A nanobody against a HigB-family toxin: sequence changes at a strand-centred interface

The target is a HigB-family toxin from Hymenobacter, the toxin half of a type II toxin–antitoxin system; the sequence used here may be one domain of the full protein. HigB toxins typically cleave messenger RNA at the ribosome.

Target sequence: MVIIKLQPLRDFIAAYPDARASLSQWITTVEQADWGTPNELKSVYPNASLVANDRVVFNISGNRYRLVVLIIYRVRTVFIRFIGPHSAYDQLDVATV

The site combines a greasy strand surface (V2, I3, I4, L70, I72, F79) with a rim rich in charge. K5, R10, R74, R76 and R81 are basic, whereas E31, D34 and D54 are acidic. The binder is a nanobody, numbered sequentially along the chain shown.

Starting binder sequence: EVQLVESGGGLVRAGGSLRLSCAASLRIDSSDGIVVGWFRQDPGKEREFVAAIQGRGSITSYPDSVKGRFTISKDNARNAVYLQMNNLKPEDTAVYYCAVNRADSDTGGDSFYWGQGTQVTVSS

Predicted complex (target, then binder):
């Protein structure tokens, strides 16, 4: 998958070092993936939440952080929309971030 | 709107190479939400994903069927996208389409703009 953009994730790891292992593993998995459908994603991340407007929510470092992405499966592309603490995530409209 | 024009298709023997070009009317580096791709289609089948590249950046993606043989690239100054196809096989015979996806819309879906296609024929 093409991830757009990695720099916000690197910046987040610098600010929240306890996210490094989980986010680094997520980046590696997604870059090597070839998910053409949401079901293929769910087979790898069964706990990911599929949300309206093609948003997907991942738990990072257990329940500490939420990663919200927009996935365009047909072009194998993942857009980073939000990364942050659980409390900041609760303030989002996930479908429009 | 968005206009895409493919060129560089033709007839080539198996093991040969071709380079496809796609000229786009929108600036492919105008936002982070733009992805440019190549697709191919056999008659009576759905379009198959071949390659994608960031409009603003250099990250690429390929399916296993073409990985290591095909390379997508771009030239932002010319606002063009290319597909270098090496070690071509008869199964690579198809109409090849350039496509642009814009994902920065609040509508949530993808907006695909398609070229008219260019024929690639690989003879044994």
């Amino acid at each position: 998958m093409v991830i757009i953009k990695l720099q916000p994730l690197r910046d987040f790891i610098a600010a929240y070092p306890d996210a490094r292992a989980s986010l680094s593993q997520w980046i590696t998995t997604v870059e090597q993936a070839d998910w053409g459908t949401p079901n293929e994603l769910k087979s790898v991340y069964p706990n990911a939440s599929l949300v309206a407007n093609d948003r997907v929510v991942f738990n990072i470092s257990g329940n500490r952080y939420r990663l919200v992405v927009l996935i365009i499966y047909r072009v194998r592309t993942v857009f980073i929309r939000f990364i942050g603490p659980h409390s900041a995530y609760d303030q989002l409209d996930v479908a429009t971030v | 709107e968005v206009q895409l024009v493919e060129s560089g298709g033709g007839l080539v023997r198996a093991g040969g190479s071709l380079r496809l070009s796609c000229a786009a009317s929108l600036r492919i580096d105008s936002s982070d939400g733009i992805v440019v791709g190549w697709f191919r289609q056999d008659p009576g089948k759905e379009r198959e994903f071949v390659a994608a590249i960031q409009g603003r950046g250099s990250i690429t993606s390929y399916p296993d069927s073409v990985k290591g043989r095909f390379t997508i690239s771009k030239d932002n100054a010319r606002n063009a996208v290319y597909l270098q196809m090496n070690n071509l096989k008869p199964e690579d015979t198809a109409v090849y389409y350039c496509a642009v996806n814009r994902a920065d819309s609040d509508t949530g879906g993808d907006s695909f703009y398609w070229g008219q296609g260019t024929q690639v024929t690989v003879s044994s």

In the starting complex, binder V35, A103 and F112 meet the greasy strands and the neighbouring V75, Q54 reaches target strand residues V2 to I4, and D32 pairs with K5. All structures and binding outcomes below are computed, not measured, and may be mistaken. Each design is compared with the running best, which it replaces only if it is predicted to bind better.

(1) The first design carries D32L in CDR1. The original aspartate lies against target K5 and forms a salt bridge with it. Binding-wise, the D32L variant is predicted to be impaired, and D32 is kept. The model does not place L32 reliably, so its contacts cannot be stated. A likely reason for the loss is that leucine has no charge with which to hold the lysine.

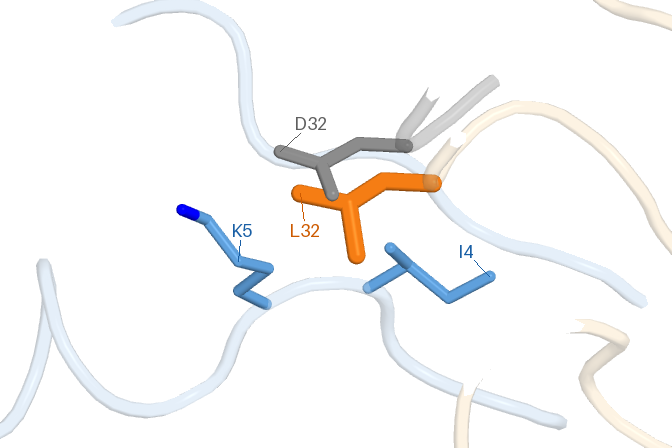
Close-up of D32L near target residues I4 and K5, with the old side chain in gray, the new one in orange and the target's residues in blue. The close-ups each come from a single predicted structure, whose polar contacts are dashed; the discussion ignores those that don't recur across predictions.

(2) The second design combines G33Y + I59Y + N101T. In the running best, G33 only grazes target F79, I59 rests against V2, and N101 contacts I72 and V75. With the three mutations in place, the binder is predicted to bind the target better, and all three are carried forward. Y33 now covers I4 and F79, Y59 keeps V2, and T101 retains only slight contact with I72 and V75. The added aromatic surface at position 33 may contribute, but the three effects cannot be separated.

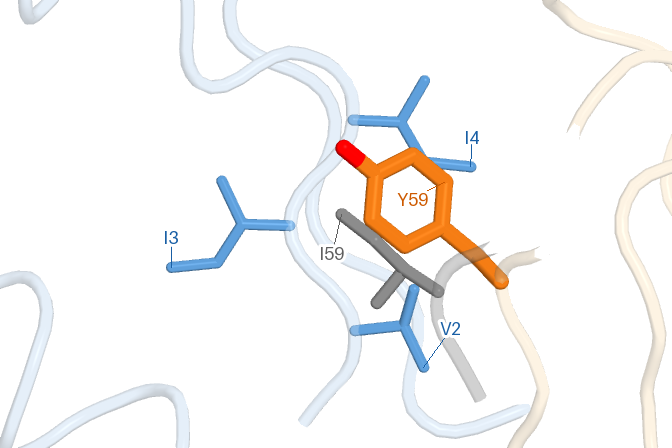
Close-up of I59Y near target residues V2, I3 and I4.

(3) The next design carries D110E in CDR3, where the aspartate forms a salt bridge with target R74. With the running best as the point of comparison, the predicted binding outcome is a wash, and D110 stays. E110 loses the salt bridge and sits close to the like-charged D54, while Y33 loses its contact with I4. These changes would suggest a loss, so the contacts do not explain the neutral result.

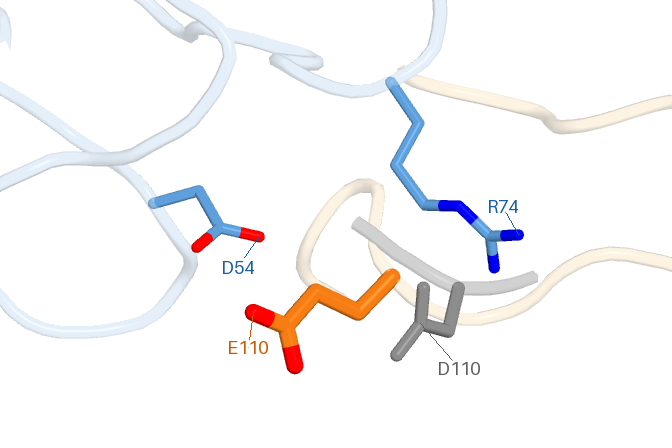
Close-up of D110E near target residues D54 and R74.

(4) S61H alters CDR2, at a position where the serine makes only slight contact with target V2 and R76. The mutation is best thought of as a predicted upgrade to binding, and H61 joins the running best. The histidine side chain hydrogen-bonds to D34 and to the backbone of M1, and also lies against M1, D34 and R76. Elsewhere, D106 gains T96, while Y33 loses I4 and F39 loses V75. The larger, polar ring probably suits this mixed, charged edge better than the small serine does.

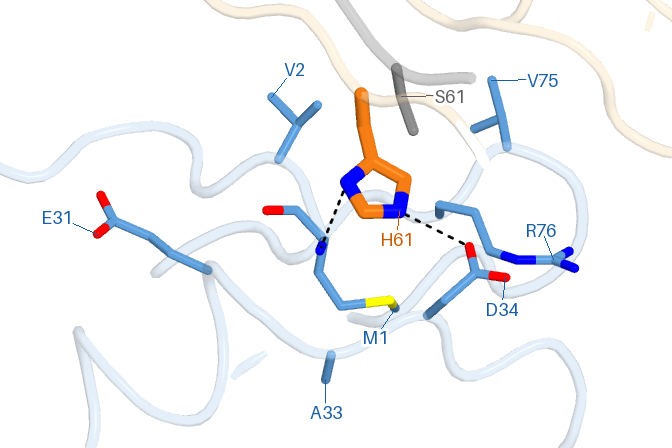
Close-up of S61H near target residues M1, V2, E31, A33, D34, V75 and R76.

(5) Y33D + Y59I + H61S changes three positions at once. Y33 rests on target F79, Y59 on V2 and L6, and H61 makes the contacts just described. Summed up in a word, the predicted effect on binding is worse, so none of the three is kept. D33 scarcely reaches F79, I59 keeps V2 but not L6, and S61 loses both side-chain hydrogen bonds. Less aromatic surface and fewer polar contacts offer a plausible account, though not one that assigns blame to a single mutation.

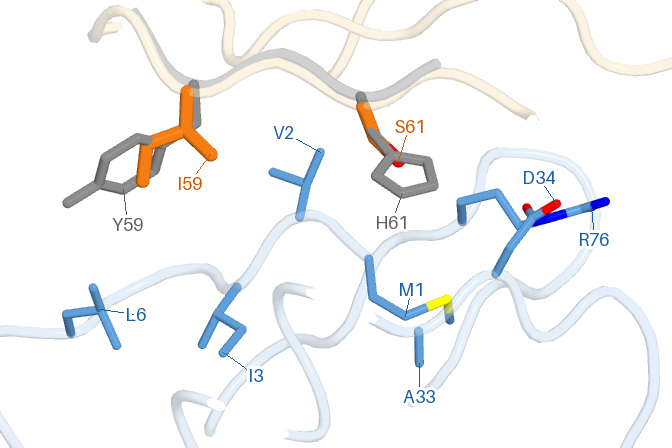
Close-up of H61S and Y59I near target residues M1, V2, I3, L6, A33, D34 and R76.

(6) V35I + T101V + D104E follows. V35 contacts target V75, T77 and F79, T101 lies loosely near I72 and V75, and D104 has no lasting contact. Binding-wise, the combined variant is predicted to be improved, and all three mutations are carried forward. I35 gains I4 but loses F79, V101 settles against I72 and V75, and E104 remains without a partner. Y59 loses V2 and D106 loses T96. Valine's greasy side chain may suit the surface at I72 and V75, but the design does not isolate that effect.

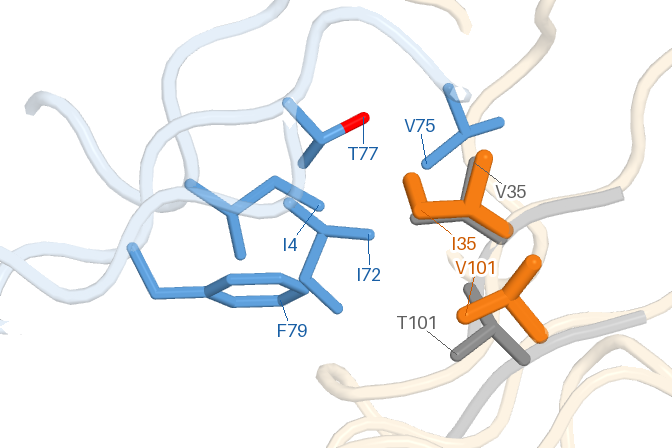
Close-up of V35I and T101V near target residues I4, I72, V75, T77 and F79.

(7) G57D adds an acidic side chain in CDR2, where the glycine has no lasting contact with the target. With this mutation in place, the binder is predicted to bind the target worse, and G57 is retained. This happens even though D57 forms a salt bridge with K5. Y59 loses L6, which may offset part of that gain, but the contacts do not fully explain the result.

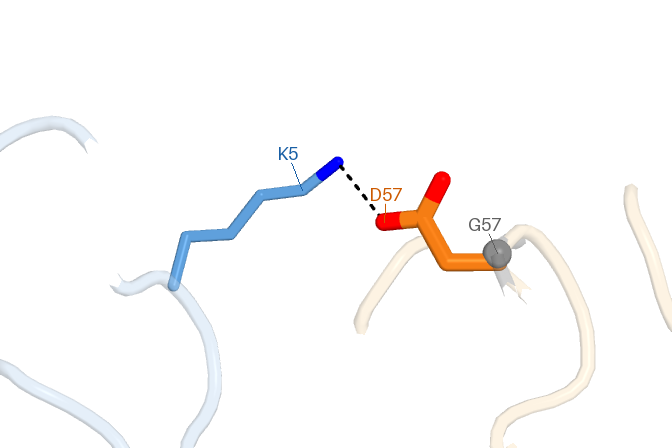
Close-up of G57D near target residue K5.

(8) S58G removes a side chain from the neighbouring position, which also has no lasting contact with the target. Measured against the running best, the predicted binding outcome is a wash, and S58 stays. G58 makes no contact either. I35 gains F79, A52 gains V75, and Y59 exchanges L6 for V2. A side chain that does not engage the target is likely to be expendable.

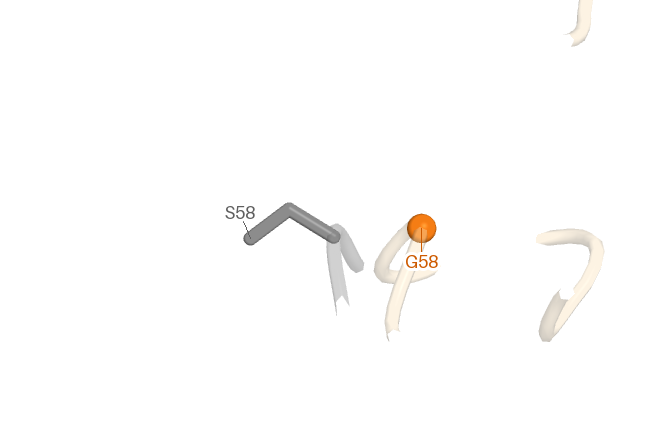
Close-up of S58G, with no target residue close enough to be drawn.

(9) G57D + R102D + S105E introduces three acidic residues at positions with no lasting target contact. The combination is best regarded as a neutral edit for predicted binding, and it is not carried forward. D57 comes only loosely near K5, and the other two new residues touch nothing. Y33 gains a hydrogen bond to R81, I35 gains F79 and A52 gains V75, whereas Y59 loses L6 and H61 loses its packing against M1 and D34. These mixed gains and losses fit a neutral result, but do not show why G57D fares differently here than alone.

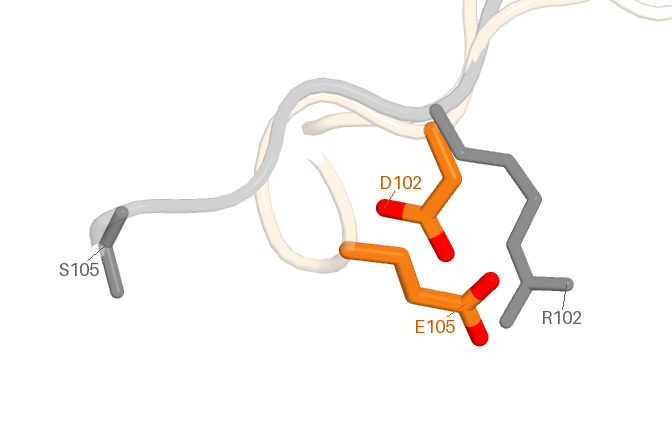
Close-up of S105E and R102D, with the old binder laid onto the new pose and no target residue close enough to be drawn.

(10) G57D + G109S + S111G again changes three positions without lasting target contacts. In a word, predicted binding is worse, and the running best stands. D57 only skims K5, while S109 and G111 touch nothing. I35 gains F79 and Y59 exchanges L6 for V2, so the contacts leave the loss largely unexplained. G57D alone is also predicted to weaken binding, which makes it a candidate cause but not a proven one.

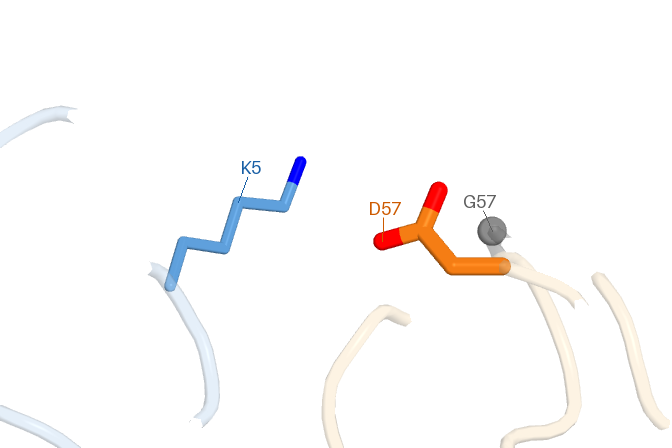
Close-up of G57D near target residue K5.

(11) Y33D + H61S + S105G returns to two contacting positions. Y33 covers target F79 and R81; H61 contacts M1, D34 and R76, and its side chain hydrogen-bonds to D34 and the backbones of M1 and A33. S105 has no lasting contact. Binding-wise, the variant is predicted to be impaired, and the three mutations are dropped. D33 forms a salt bridge with R81, but S61 is left with V2 alone. I35 gains F79, A52 gains V75, and Y59 exchanges L6 for V2. The lost histidine contacts may outweigh these gains, although the mutations are not separated.

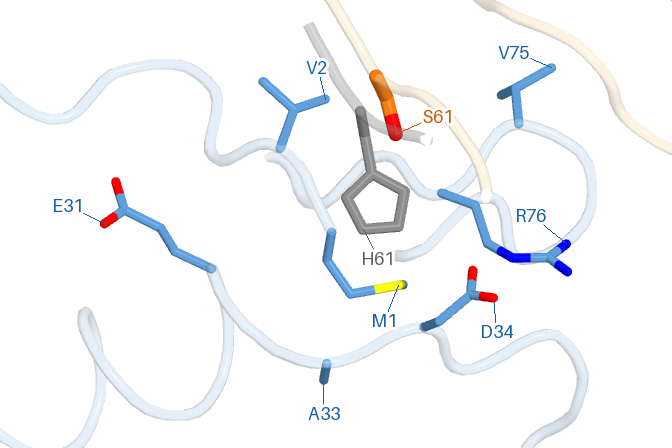
Close-up of H61S near target residues M1, V2, E31, A33, D34, V75 and R76.

(12) G109S stands alone in this design, at a CDR3 position without lasting target contact. The binder is predicted to bind the target about the same, and G109 is retained. S109 makes no contact either, which fits the small effect expected of a small side chain away from the target.

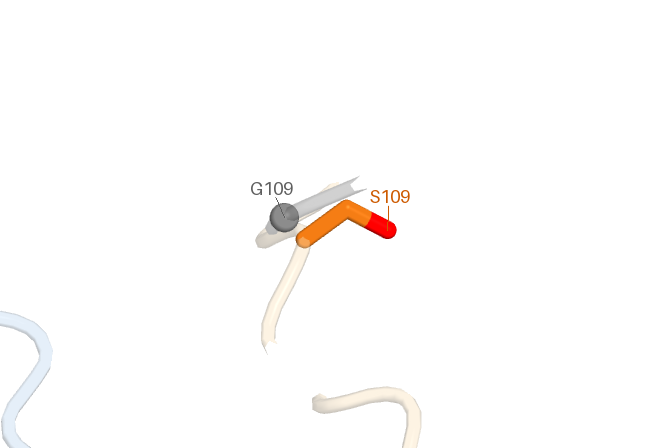
Close-up of G109S, with no target residue close enough to be drawn.

(13) I35V restores the starting residue at position 35, where isoleucine contacts target I4, V75 and T77. The predicted binding outcome, relative to the running best, is a wash, and I35 stays. V35 keeps only T77 in this model. Both side chains are greasy and differ little in size, which probably explains why either is tolerated.

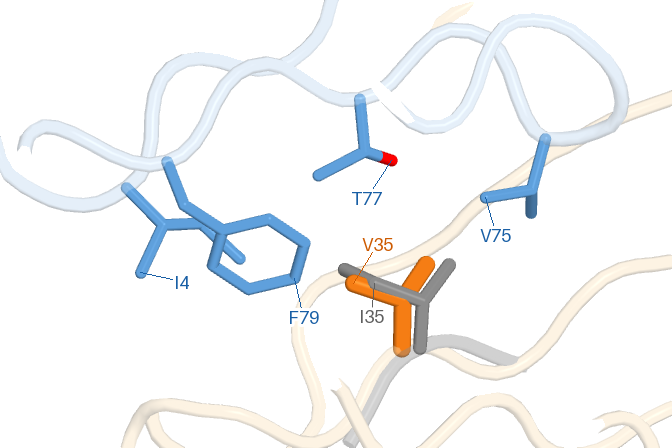
Close-up of I35V near target residues I4, V75, T77 and F79.

(14) Y33T + A103L + F112I changes three contacting residues. Y33 covers target F79 and R81, A103 rests against F79, and F112 contacts I72 and R74. This combination is a severe predicted downgrade to binding, and none of it is kept. T33 loses R81 and I112 loses I72, while L103 adds L70 to F79. Losing two aromatic rings is a likely contributor, but the share owed to each mutation is unknown.

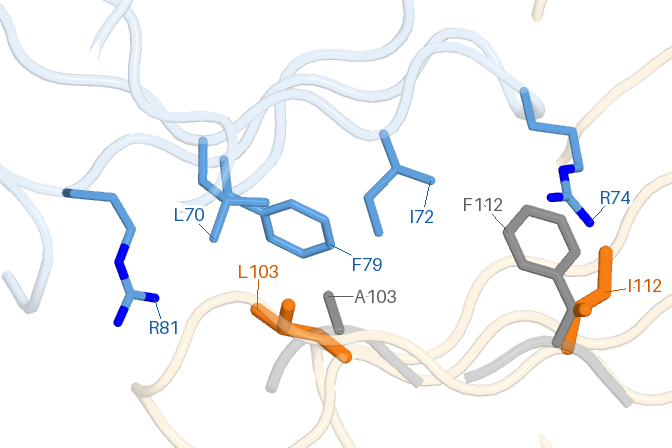
Close-up of A103L and F112I near target residues L70, I72, R74, F79 and R81.

(15) Y33L + Y59F + S105D follows. Y33 again covers target F79 and R81, Y59 contacts L6, and S105 touches nothing lasting. The one-word summary of predicted binding is worse, and the running best is unchanged. L33 keeps F79 but loses R81, F59 leaves L6 for faint contact with V2 and I3, and D105 finds no partner. The loss of both tyrosines, each greasy and polar, may matter, though the design cannot say which matters more.

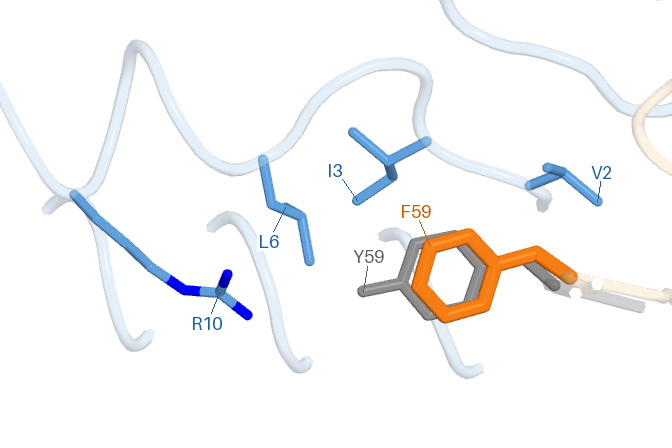
Close-up of Y59F near target residues V2, I3, L6 and R10.

(16) Y33E + E104D + D110E changes one residue at F79 and R81, one without lasting contact, and one that lies against target I72 but close to the like-charged D54. Binding-wise, the variant is predicted to be unchanged, and none of the mutations is adopted. E33 exchanges the tyrosine's contacts for a salt bridge with R81; D104 remains without contact, and E110 keeps the surroundings of D110. The new charge pairing may compensate for the lost ring.

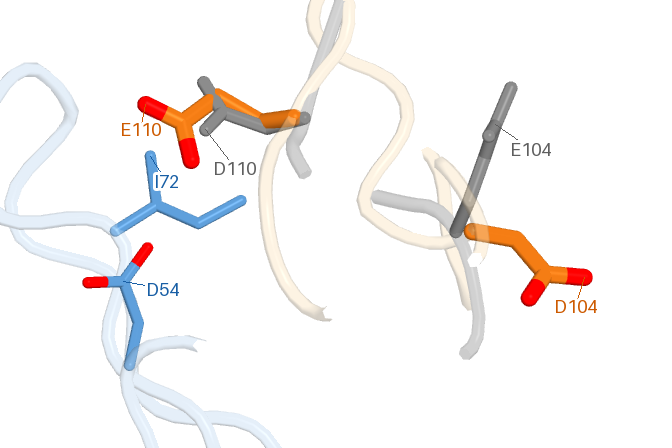
Close-up of D110E and E104D near target residues D54 and I72.

The overall best is therefore the sixth design, which carries G33Y, V35I, I59Y, S61H, N101V and D104E relative to the start. It is predicted to bind far better than the starting nanobody, with moderate confidence in its interface.

Final binder sequence: EVQLVESGGGLVRAGGSLRLSCAASLRIDSSDYIIVGWFRQDPGKEREFVAAIQGRGSYTHYPDSVKGRFTISKDNARNAVYLQMNNLKPEDTAVYYCAVVRAESDTGGDSFYWGQGTQVTVSS

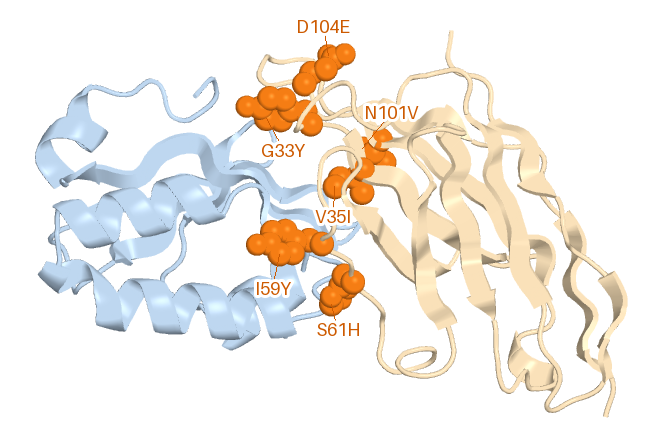
The whole final complex, with the target in pale blue, the binder in pale orange and the side chains that differ from the start as orange spheres.

Taken together, the predictions favor a binder that covers the greasy strands and answers the charges around them. The clearest single-mutation evidence supports an acid at position 32, facing K5, and histidine at 61, facing M1, A33, D34 and R76. Tyrosine at 33 and 59 is favored more cautiously, because both arrived together and were replaced only in combinations. At 33, glutamate also appears in a neutral combination, so a partner for R81 may partly stand in for the ring.

Position 35 accepts valine or isoleucine against the strands. Valine at 101 belongs to an improved combination, but its own effect is unresolved. Keeping a small residue at 103 and an aromatic one at 112 is prudent, since changing both alongside Y33 costs the most. Aspartate and glutamate appear interchangeable at 110, and 58 and 109 tolerate the small changes tried. An acid at 57 is best avoided: it weakens predicted binding alone despite its salt bridge with K5, though one combination containing it is neutral. An added contact is therefore not, by itself, a reliable sign of a better binder.